Researcher: The target is a bacterial DUF1840 domain-containing protein: MITFKSKVSGDINYHTKVGLALLTMMGRDHKVPSAMYANDIPAALSRLQLELAKAAEAAAEDATAAAEQQEKASQAESQRSNNEEEKTDPISLTVRAEPLLKLLQQAQQANVGLMWE

The starting binder is a nanobody: EVQLVESGGGLVQPGGSLRLSCAASGFLSILLIVIGWVRRAPGKGEELVARIDPLYDRTSYADSVKGRFTISADISKNTAYLQMNSLRVEDTAVYYCARLRKGGLLSVLNVDYWGQGTLVTVSS

Here is the predicted structure of the unmutated complex.
Amino acid sequence: MITFKSKVSGDINYHTKVGLALLTMMGRDHKVPSAMYANDIPAALSRLQLELAKAAEAAAEDATAAAEQQEKASQAESQRSNNEEEKTDPISLTVRAEPLLKLLQQAQQANVGLMWE
Amino acid sequence: EVQLVESGGGLVQPGGSLRLSCAASGFLSILLIVIGWVRRAPGKGEELVARIDPLYDRTSYADSVKGRFTISADISKNTAYLQMNSLRVEDTAVYYCARLRKGGLLSVLNVDYWGQGTLVTVSS
Repeated sequence: MITFKSKVSGDINYHTKVGLALLTMMGRDHKVPSAMYANDIPAALSRLQLELAKAAEAAAEDATAAAEQQEKASQAESQRSNNEEEKTDPISLTVRAEPLLKLLQQAQQANVGLMWE
Repeated sequence: EVQLVESGGGLVQPGGSLRLSCAASGFLSILLIVIGWVRRAPGKGEELVARIDPLYDRTSYADSVKGRFTISADISKNTAYLQMNSLRVEDTAVYYCARLRKGGLLSVLNVDYWGQGTLVTVSS
């Protein structure tokens, strides 16, 4: 469990792997506990927004490619594939990141830092 | 830019074990991708033998290797592994670490990046 804390918001909890993925998207290493000074927040927020947008674009491309693979497999009976389909994730990383995005935006506006543990 | 580097191939006797490693380097975290192992045996096409999505701890295996091979990930080392047990002569192949598109079939058609490969020879 990774918990993000700041004066501007209540604590925001993530499962460890999700929290580490979000830290990566902010351009941070995986050291826990750690902190971010107010001056570093604008860059981290911009990086996170960019990485989330890249992930959303990639997910849209993957969904299109998966639909095409399933159509092609059905037509060809897919004798050379294992036909096992990866189950789709019910909650995207973009949706899970929304609380952290709001925390970063509020911290930037208030010019205060945050920490995580 | 994705760089996936395989290691751990070699010569092993039937019934033996071998562990392959796939190190992700550069700015890539394995938490953000789906990693697979593809093998190319002499005289055969490519077969995707194992897949892991480390973020969700989801794994899948080809029927040919279920119960013998285990794919795993070590986030702190940014490395995926393929533990191969009870090896058979027919497991002889070049093994490639690969990045896979999310949500697709367990199929080589879902590969969007290939490593350079590591040779595994199972022989007496």

Where do they meet?

Modeller: All structures and binding effects here are computed, and none is measured. Numbering runs sequentially along each chain, without an antibody scheme. The binder's CDR1 and CDR2 loops meet a target helix bearing Lys17, Val18, Leu20 and Met25. CDR3 reaches the target's helical Asp62 and Gln69. Both CDR2 and CDR3 also touch an acidic target loop around Glu84 to Asp89.

Researcher: What do L105I and L106F do in CDR3?

Modeller: Binder Leu105 lies against target Gln69, Asn83 and Glu85, with a backbone hydrogen bond to Gln69. Leu106 touches target Asn82 and Glu84, pairing backbones with the latter. Predicted binding is weaker than at the start. The variant cannot be placed reliably, so neither change can be singled out.

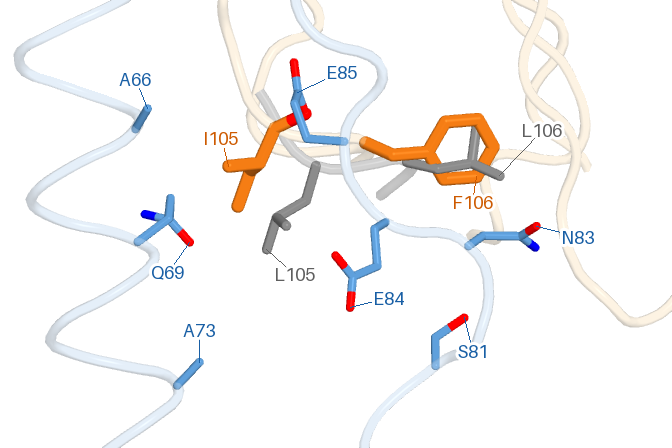
L105I and L106F near target Gln69, Asn83 and Glu84, with old side chains gray, new ones orange and target residues blue. In every panel, a dashed line is a polar contact in that particular model; the text counts only contacts that most of the models share.

Researcher: And Y56F, K102Y and G103S?

Modeller: Binder Tyr56 rests against target Asp89, while the backbones of Lys102 and Gly103 hydrogen-bond to target Asp62 and Glu86, respectively. The combination is predicted to be deleterious. Its contacts are uncertain, though losing a positive charge near acidic residues may contribute.

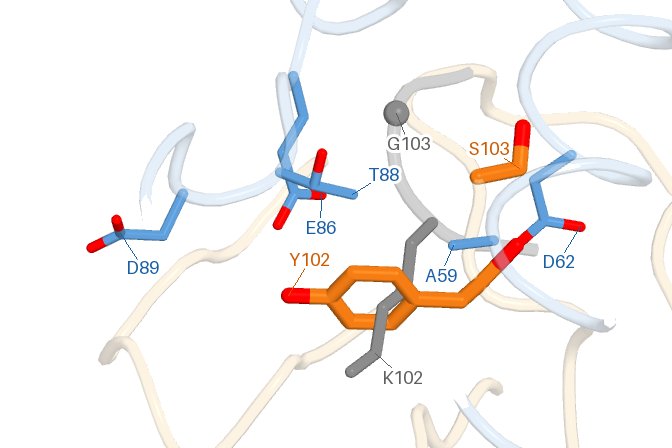
K102Y and G103S near target Asp62, Glu86 and Asp89.

Researcher: What about R58S with L105P?

Modeller: Binder Arg58 hydrogen-bonds to the backbone of target Lys87, and Leu105 has its backbone bond to target Gln69. This variant is less likely to bind, by the model. No dependable structure emerges, but serine's short reach and proline's missing backbone NH could each cost a bond.

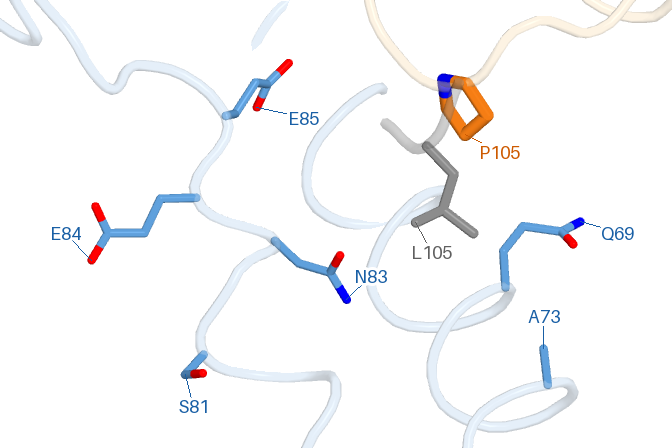
L105P beside target Gln69, Asn83 and Glu85.

Researcher: How do P54Y, K102E and L106V fare?

Modeller: The original residues make backbone hydrogen bonds to target Lys17, Asp62 and Glu84, respectively. Together the changes are predicted to be damaging. The geometry is unresolved, although the new glutamate might be repelled by target Asp62.

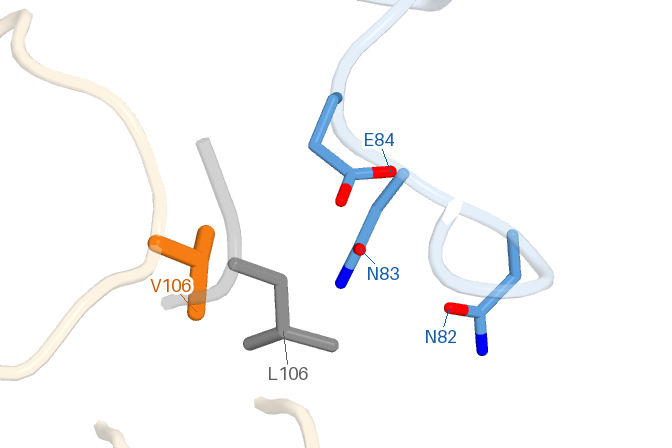
L106V beside target Asn82, Asn83 and Glu84.

Researcher: What of L55I and R101H?

Modeller: Binder Leu55 sits against target Lys17 and Val18, and Arg101 against target Asp62. The pair weakens predicted binding and leaves the placement unclear. Isoleucine branches closer to the backbone, and histidine is shorter than arginine and mostly uncharged, so either might fit poorly.

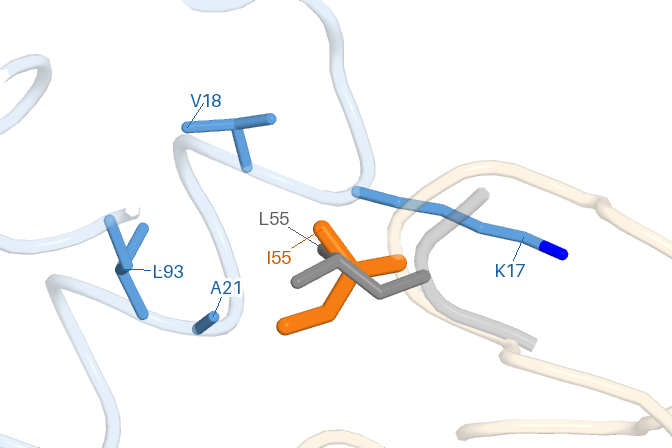
L55I among target Lys17, Val18, Ala21 and Leu93.

Researcher: Suppose the changes are S29K, R51S and L109Y.

Modeller: Binder Ser29 grazes target Thr24 and His30, Arg51 forms a salt bridge with target Glu86, and the Leu109 backbone bonds to target Gln69. By the model, binding becomes less likely. Removing the salt bridge is a possible cause, but there are no trustworthy new contacts to confirm it.

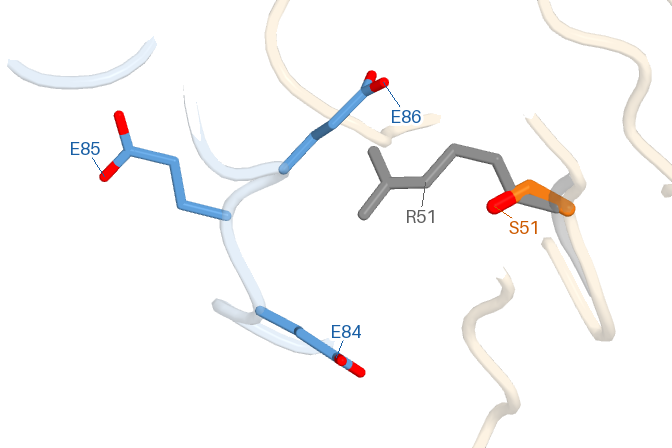
R51S overlaid on the earlier design's pose, near target Glu84, Glu85 and Glu86.

Researcher: And G104E alone?

Modeller: Binder Gly104 pairs its backbone with that of target Glu86. The change is predicted to be deleterious, so the starting design remains the running best. The variant's position is uncertain, but a carboxylate plausibly suits this acidic target loop poorly.

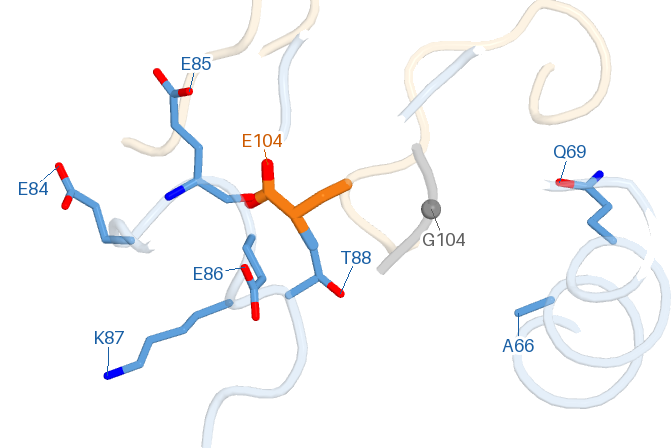
G104E near target Gln69, Glu84, Glu85 and Glu86.

Researcher: What about G103I, next door?

Modeller: Binder Gly103 has a backbone hydrogen bond to target Glu86. Predicted binding is stronger, and this variant becomes the running best. Ile103 gives up that bond and lies against target Asp62. Binder Arg101 gains contact with target Ala65, and Asp57 with target Lys17, while Leu105 loses target Asn83. The added side chain probably helps seat CDR3 on the helix, offering surface that glycine lacks.

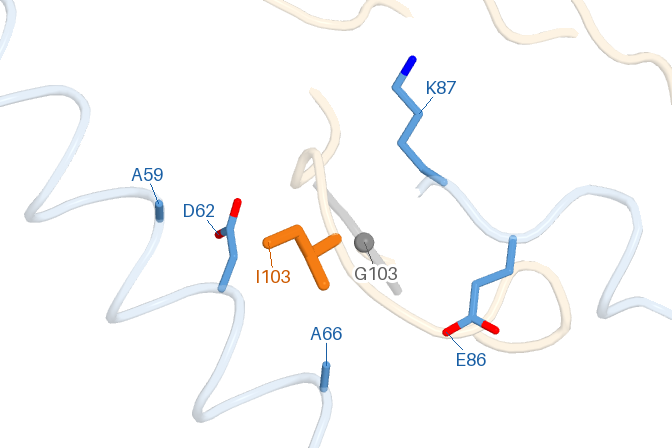
G103I near target Asp62, Ala66 and Glu86.

Researcher: With Ile103 carried forward, what does D57F do?

Modeller: Asp57, in CDR2, touches target Lys17 and forms a salt bridge with it. Replacing it is predicted to be severely damaging. No reliable complex results, and the likely reason is that phenylalanine cannot supply the charge pairing.

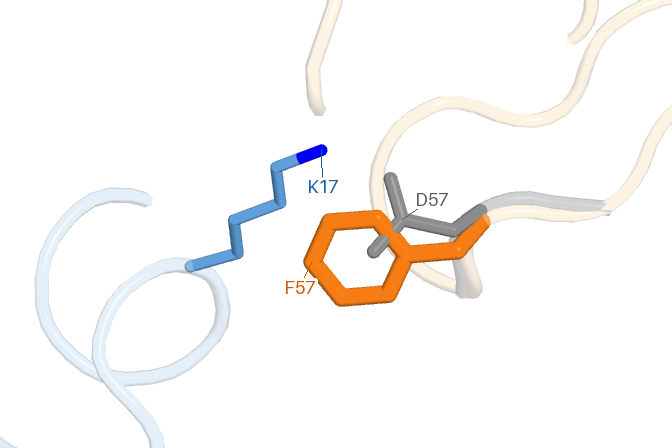
D57F overlaid on the earlier design's pose, beside target Lys17.

Researcher: How about S29T, P54R and K102R?

Modeller: Binder Ser29 skims target Thr24 and His30, while the Pro54 and Lys102 backbones bond to target Lys17 and Asp62. This variant is far less likely to bind, by the model. Its contacts are unresolved. Arg54 might repel target Lys17, though the other changes could also matter.

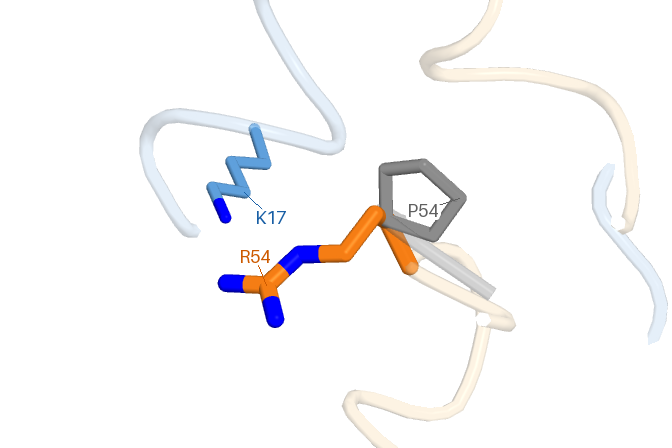
P54R overlaid on the earlier design's pose, beside target Lys17.

Researcher: And L105N by itself?

Modeller: Binder Leu105 still lies against target Gln69 and bonds to it through the backbone. Predicted binding is much weaker, with no settled placement. In this version of CDR3, a small polar side chain may not make up for leucine's packing.

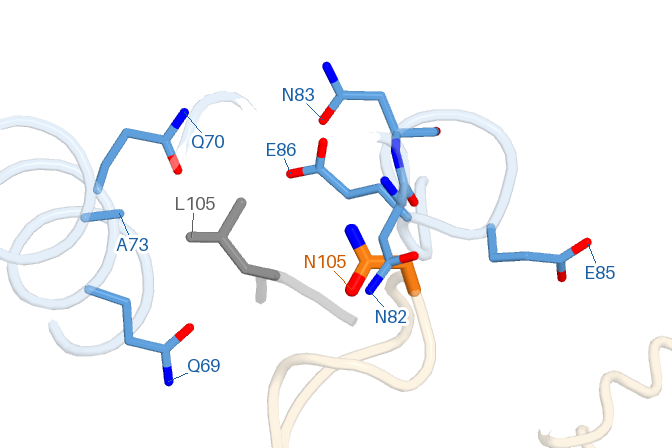
L105N overlaid on the earlier design's pose, near target Gln69, Gln70 and Ala73.

Researcher: What happens with Y56F, G104P and L105N together?

Modeller: In the running best, Tyr56 touches and hydrogen-bonds to target Asp89. Gly104 brushes target Ala66, Gln69, Glu86 and Lys87, and Leu105 holds target Gln69. The trio is predicted to be advantageous and gives the new running best.

The binder shifts, and Asn105 hydrogen-bonds to target Gln69. Phe56 only grazes target Ile91 and Arg96, as Pro104 does target Glu86. Binder Leu32, Leu55 and Ile103 gain contacts with target Ala21, Leu93 and Ala65, respectively, while Asp57 loses its packing against target Lys17 but keeps the salt bridge.

The effect of L105N evidently depends on its companions. Proline may stiffen CDR3 in a shape that suits asparagine, or losing the tyrosine hydroxyl may free the binder to settle against the helices. Neither is isolated.

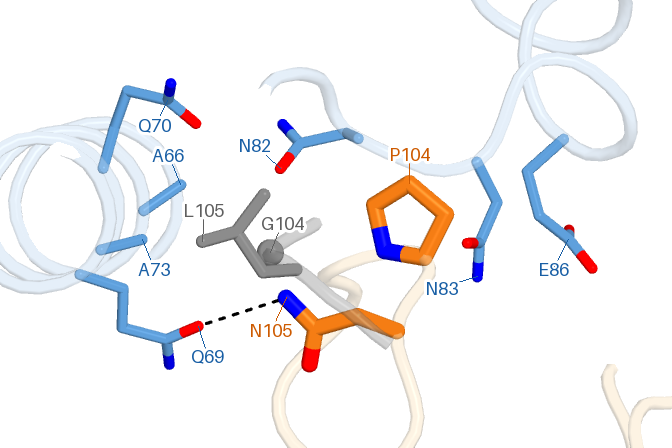
L105N and G104P near target Ala66, Gln69 and Glu86.

Researcher: From there, what do L28D and R58E do?

Modeller: Binder Leu28 has no consistent target contact, and Arg58 lightly touches target Thr88 and Asp89. The pair is predicted to be strongly deleterious. Those slight contacts don't explain it, and the new ones are uncertain, though Glu58 could be repelled by the acidic target loop.

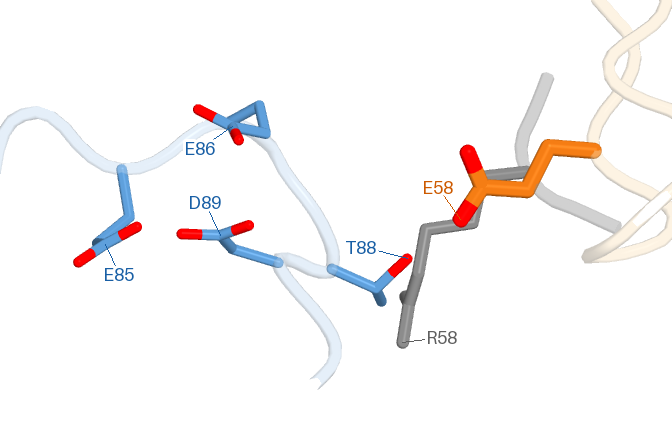
R58E near target Glu85, Glu86, Thr88 and Asp89.

Researcher: And P54D with D112Q?

Modeller: Binder Pro54 bonds to target Lys17 through its backbone, while Asp112, in CDR3, has no stable partner on the target. The variant is more likely to bind, by the model, and both changes join the running best. Asp54 keeps the backbone bond and adds a salt bridge to Lys17, which the binder's framework Ile75 now touches too. Gln112 just reaches target Asp62. The new charge pair is a plausible cause, but so is removing a negative charge near Asp62.

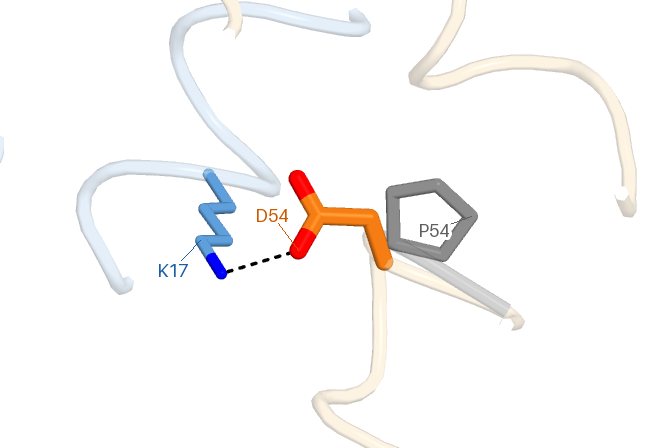
P54D beside target Lys17.

Researcher: What does L55V do?

Modeller: Binder Leu55 now nestles against target Lys17, Val18 and Leu93. The change is predicted to be roughly neutral, and the running best keeps leucine. Val55 retains Lys17 and Val18, while binder Phe56 picks up Leu93. Pro104 gains contact with target Asp89, and Asp54 loses its backbone bond to target Lys17. These gains and losses seem to cancel.

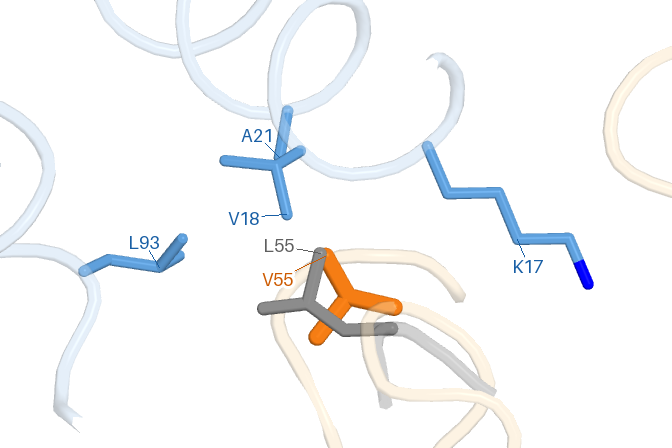
L55V among target Lys17, Val18, Ala21 and Leu93.

Researcher: And L55T with S107N?

Modeller: Binder Leu55 has those same partners, and Ser107 brushes target Gln69. Predicted binding is far weaker, and the arrangement is unclear. Threonine resembles valine in shape, so its hydroxyl may be unwelcome on this largely nonpolar patch, but S107N could share the blame.

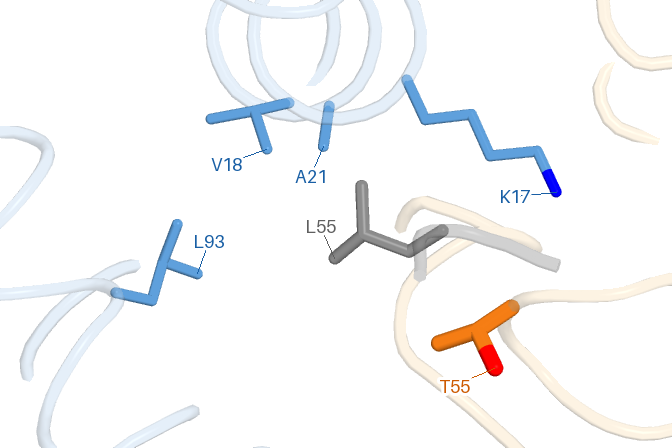
L55T among target Lys17, Val18, Ala21 and Leu93.

Researcher: What about D57Q, R101K and P104H?

Modeller: Binder Asp57 forms a salt bridge with target Lys17. Arg101 forms another with target Asp62 and touches Ala65, while Pro104 skims target Glu85 and Asp89. The set is predicted to be highly damaging and is not kept. Without a dependable structure, I can only infer a cause: neutralizing position 57 fits the D57F result, though both CDR3 changes may contribute.

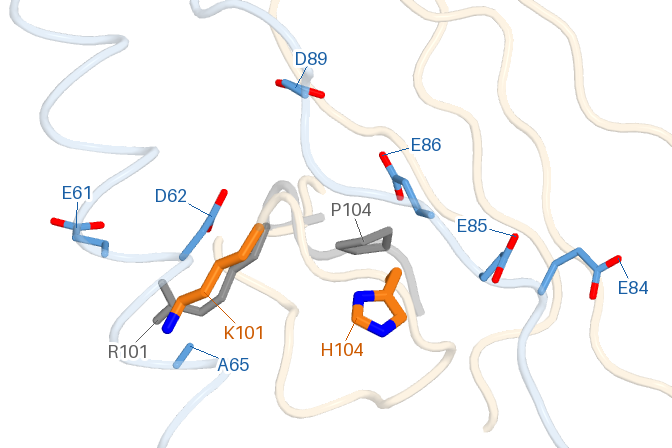
R101K and P104H near target Asp62, Ala65, Glu85 and Asp89.

Researcher: Which design is best overall?

Modeller: The one carrying P54D, Y56F, G103I, G104P, L105N and D112Q: EVQLVESGGGLVQPGGSLRLSCAASGFLSILLIVIGWVRRAPGKGEELVARIDDLFDRTSYADSVKGRFTISADISKNTAYLQMNSLRVEDTAVYYCARLRKIPNLSVLNVQYWGQGTLVTVSS

Its predicted binding is far stronger than the starting design's, and its interface is modelled with confidence.

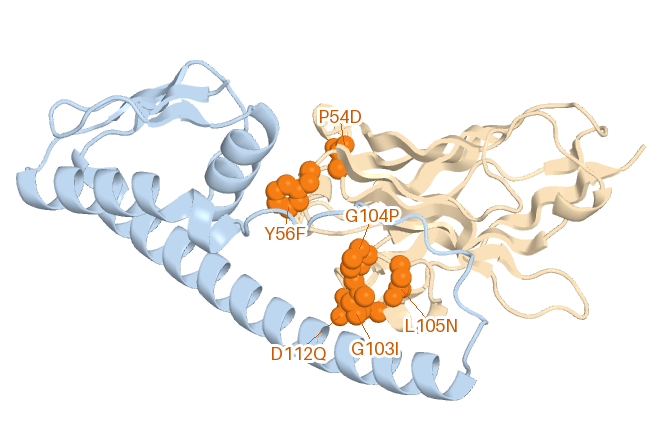
The whole final complex, with the target pale blue, the binder pale orange and side chains that differ from the start as orange spheres.

Researcher: So what does this target want from a binder?

Modeller: The predictions favor acidic side chains at binder positions 54 and 57, both paired with target Lys17. Around them they favor nonpolar ones: Leu31 and Leu32 along the target helix from Lys17 to Met25, leucine or valine at 55 against target Val18, and Phe56 against target Pro90 and Arg96.

In CDR3, they favor Arg101 paired with target Asp62, a backbone bond from Lys102 to the same residue, and hydrophobic Ile103 across target Asp62, Ala65 and Ala66. Binder Asn105 and Asn110 hydrogen-bond to target Gln69, though Asn105 is favored only alongside Phe56 and Pro104.

They argue against removing the charge at binder position 57 or putting glutamate at 104, beside the acidic target loop. More tentatively, since these changes come in groups, they disfavor glutamate at 58 or 102, a positive charge at 54 and a polar side chain at 55.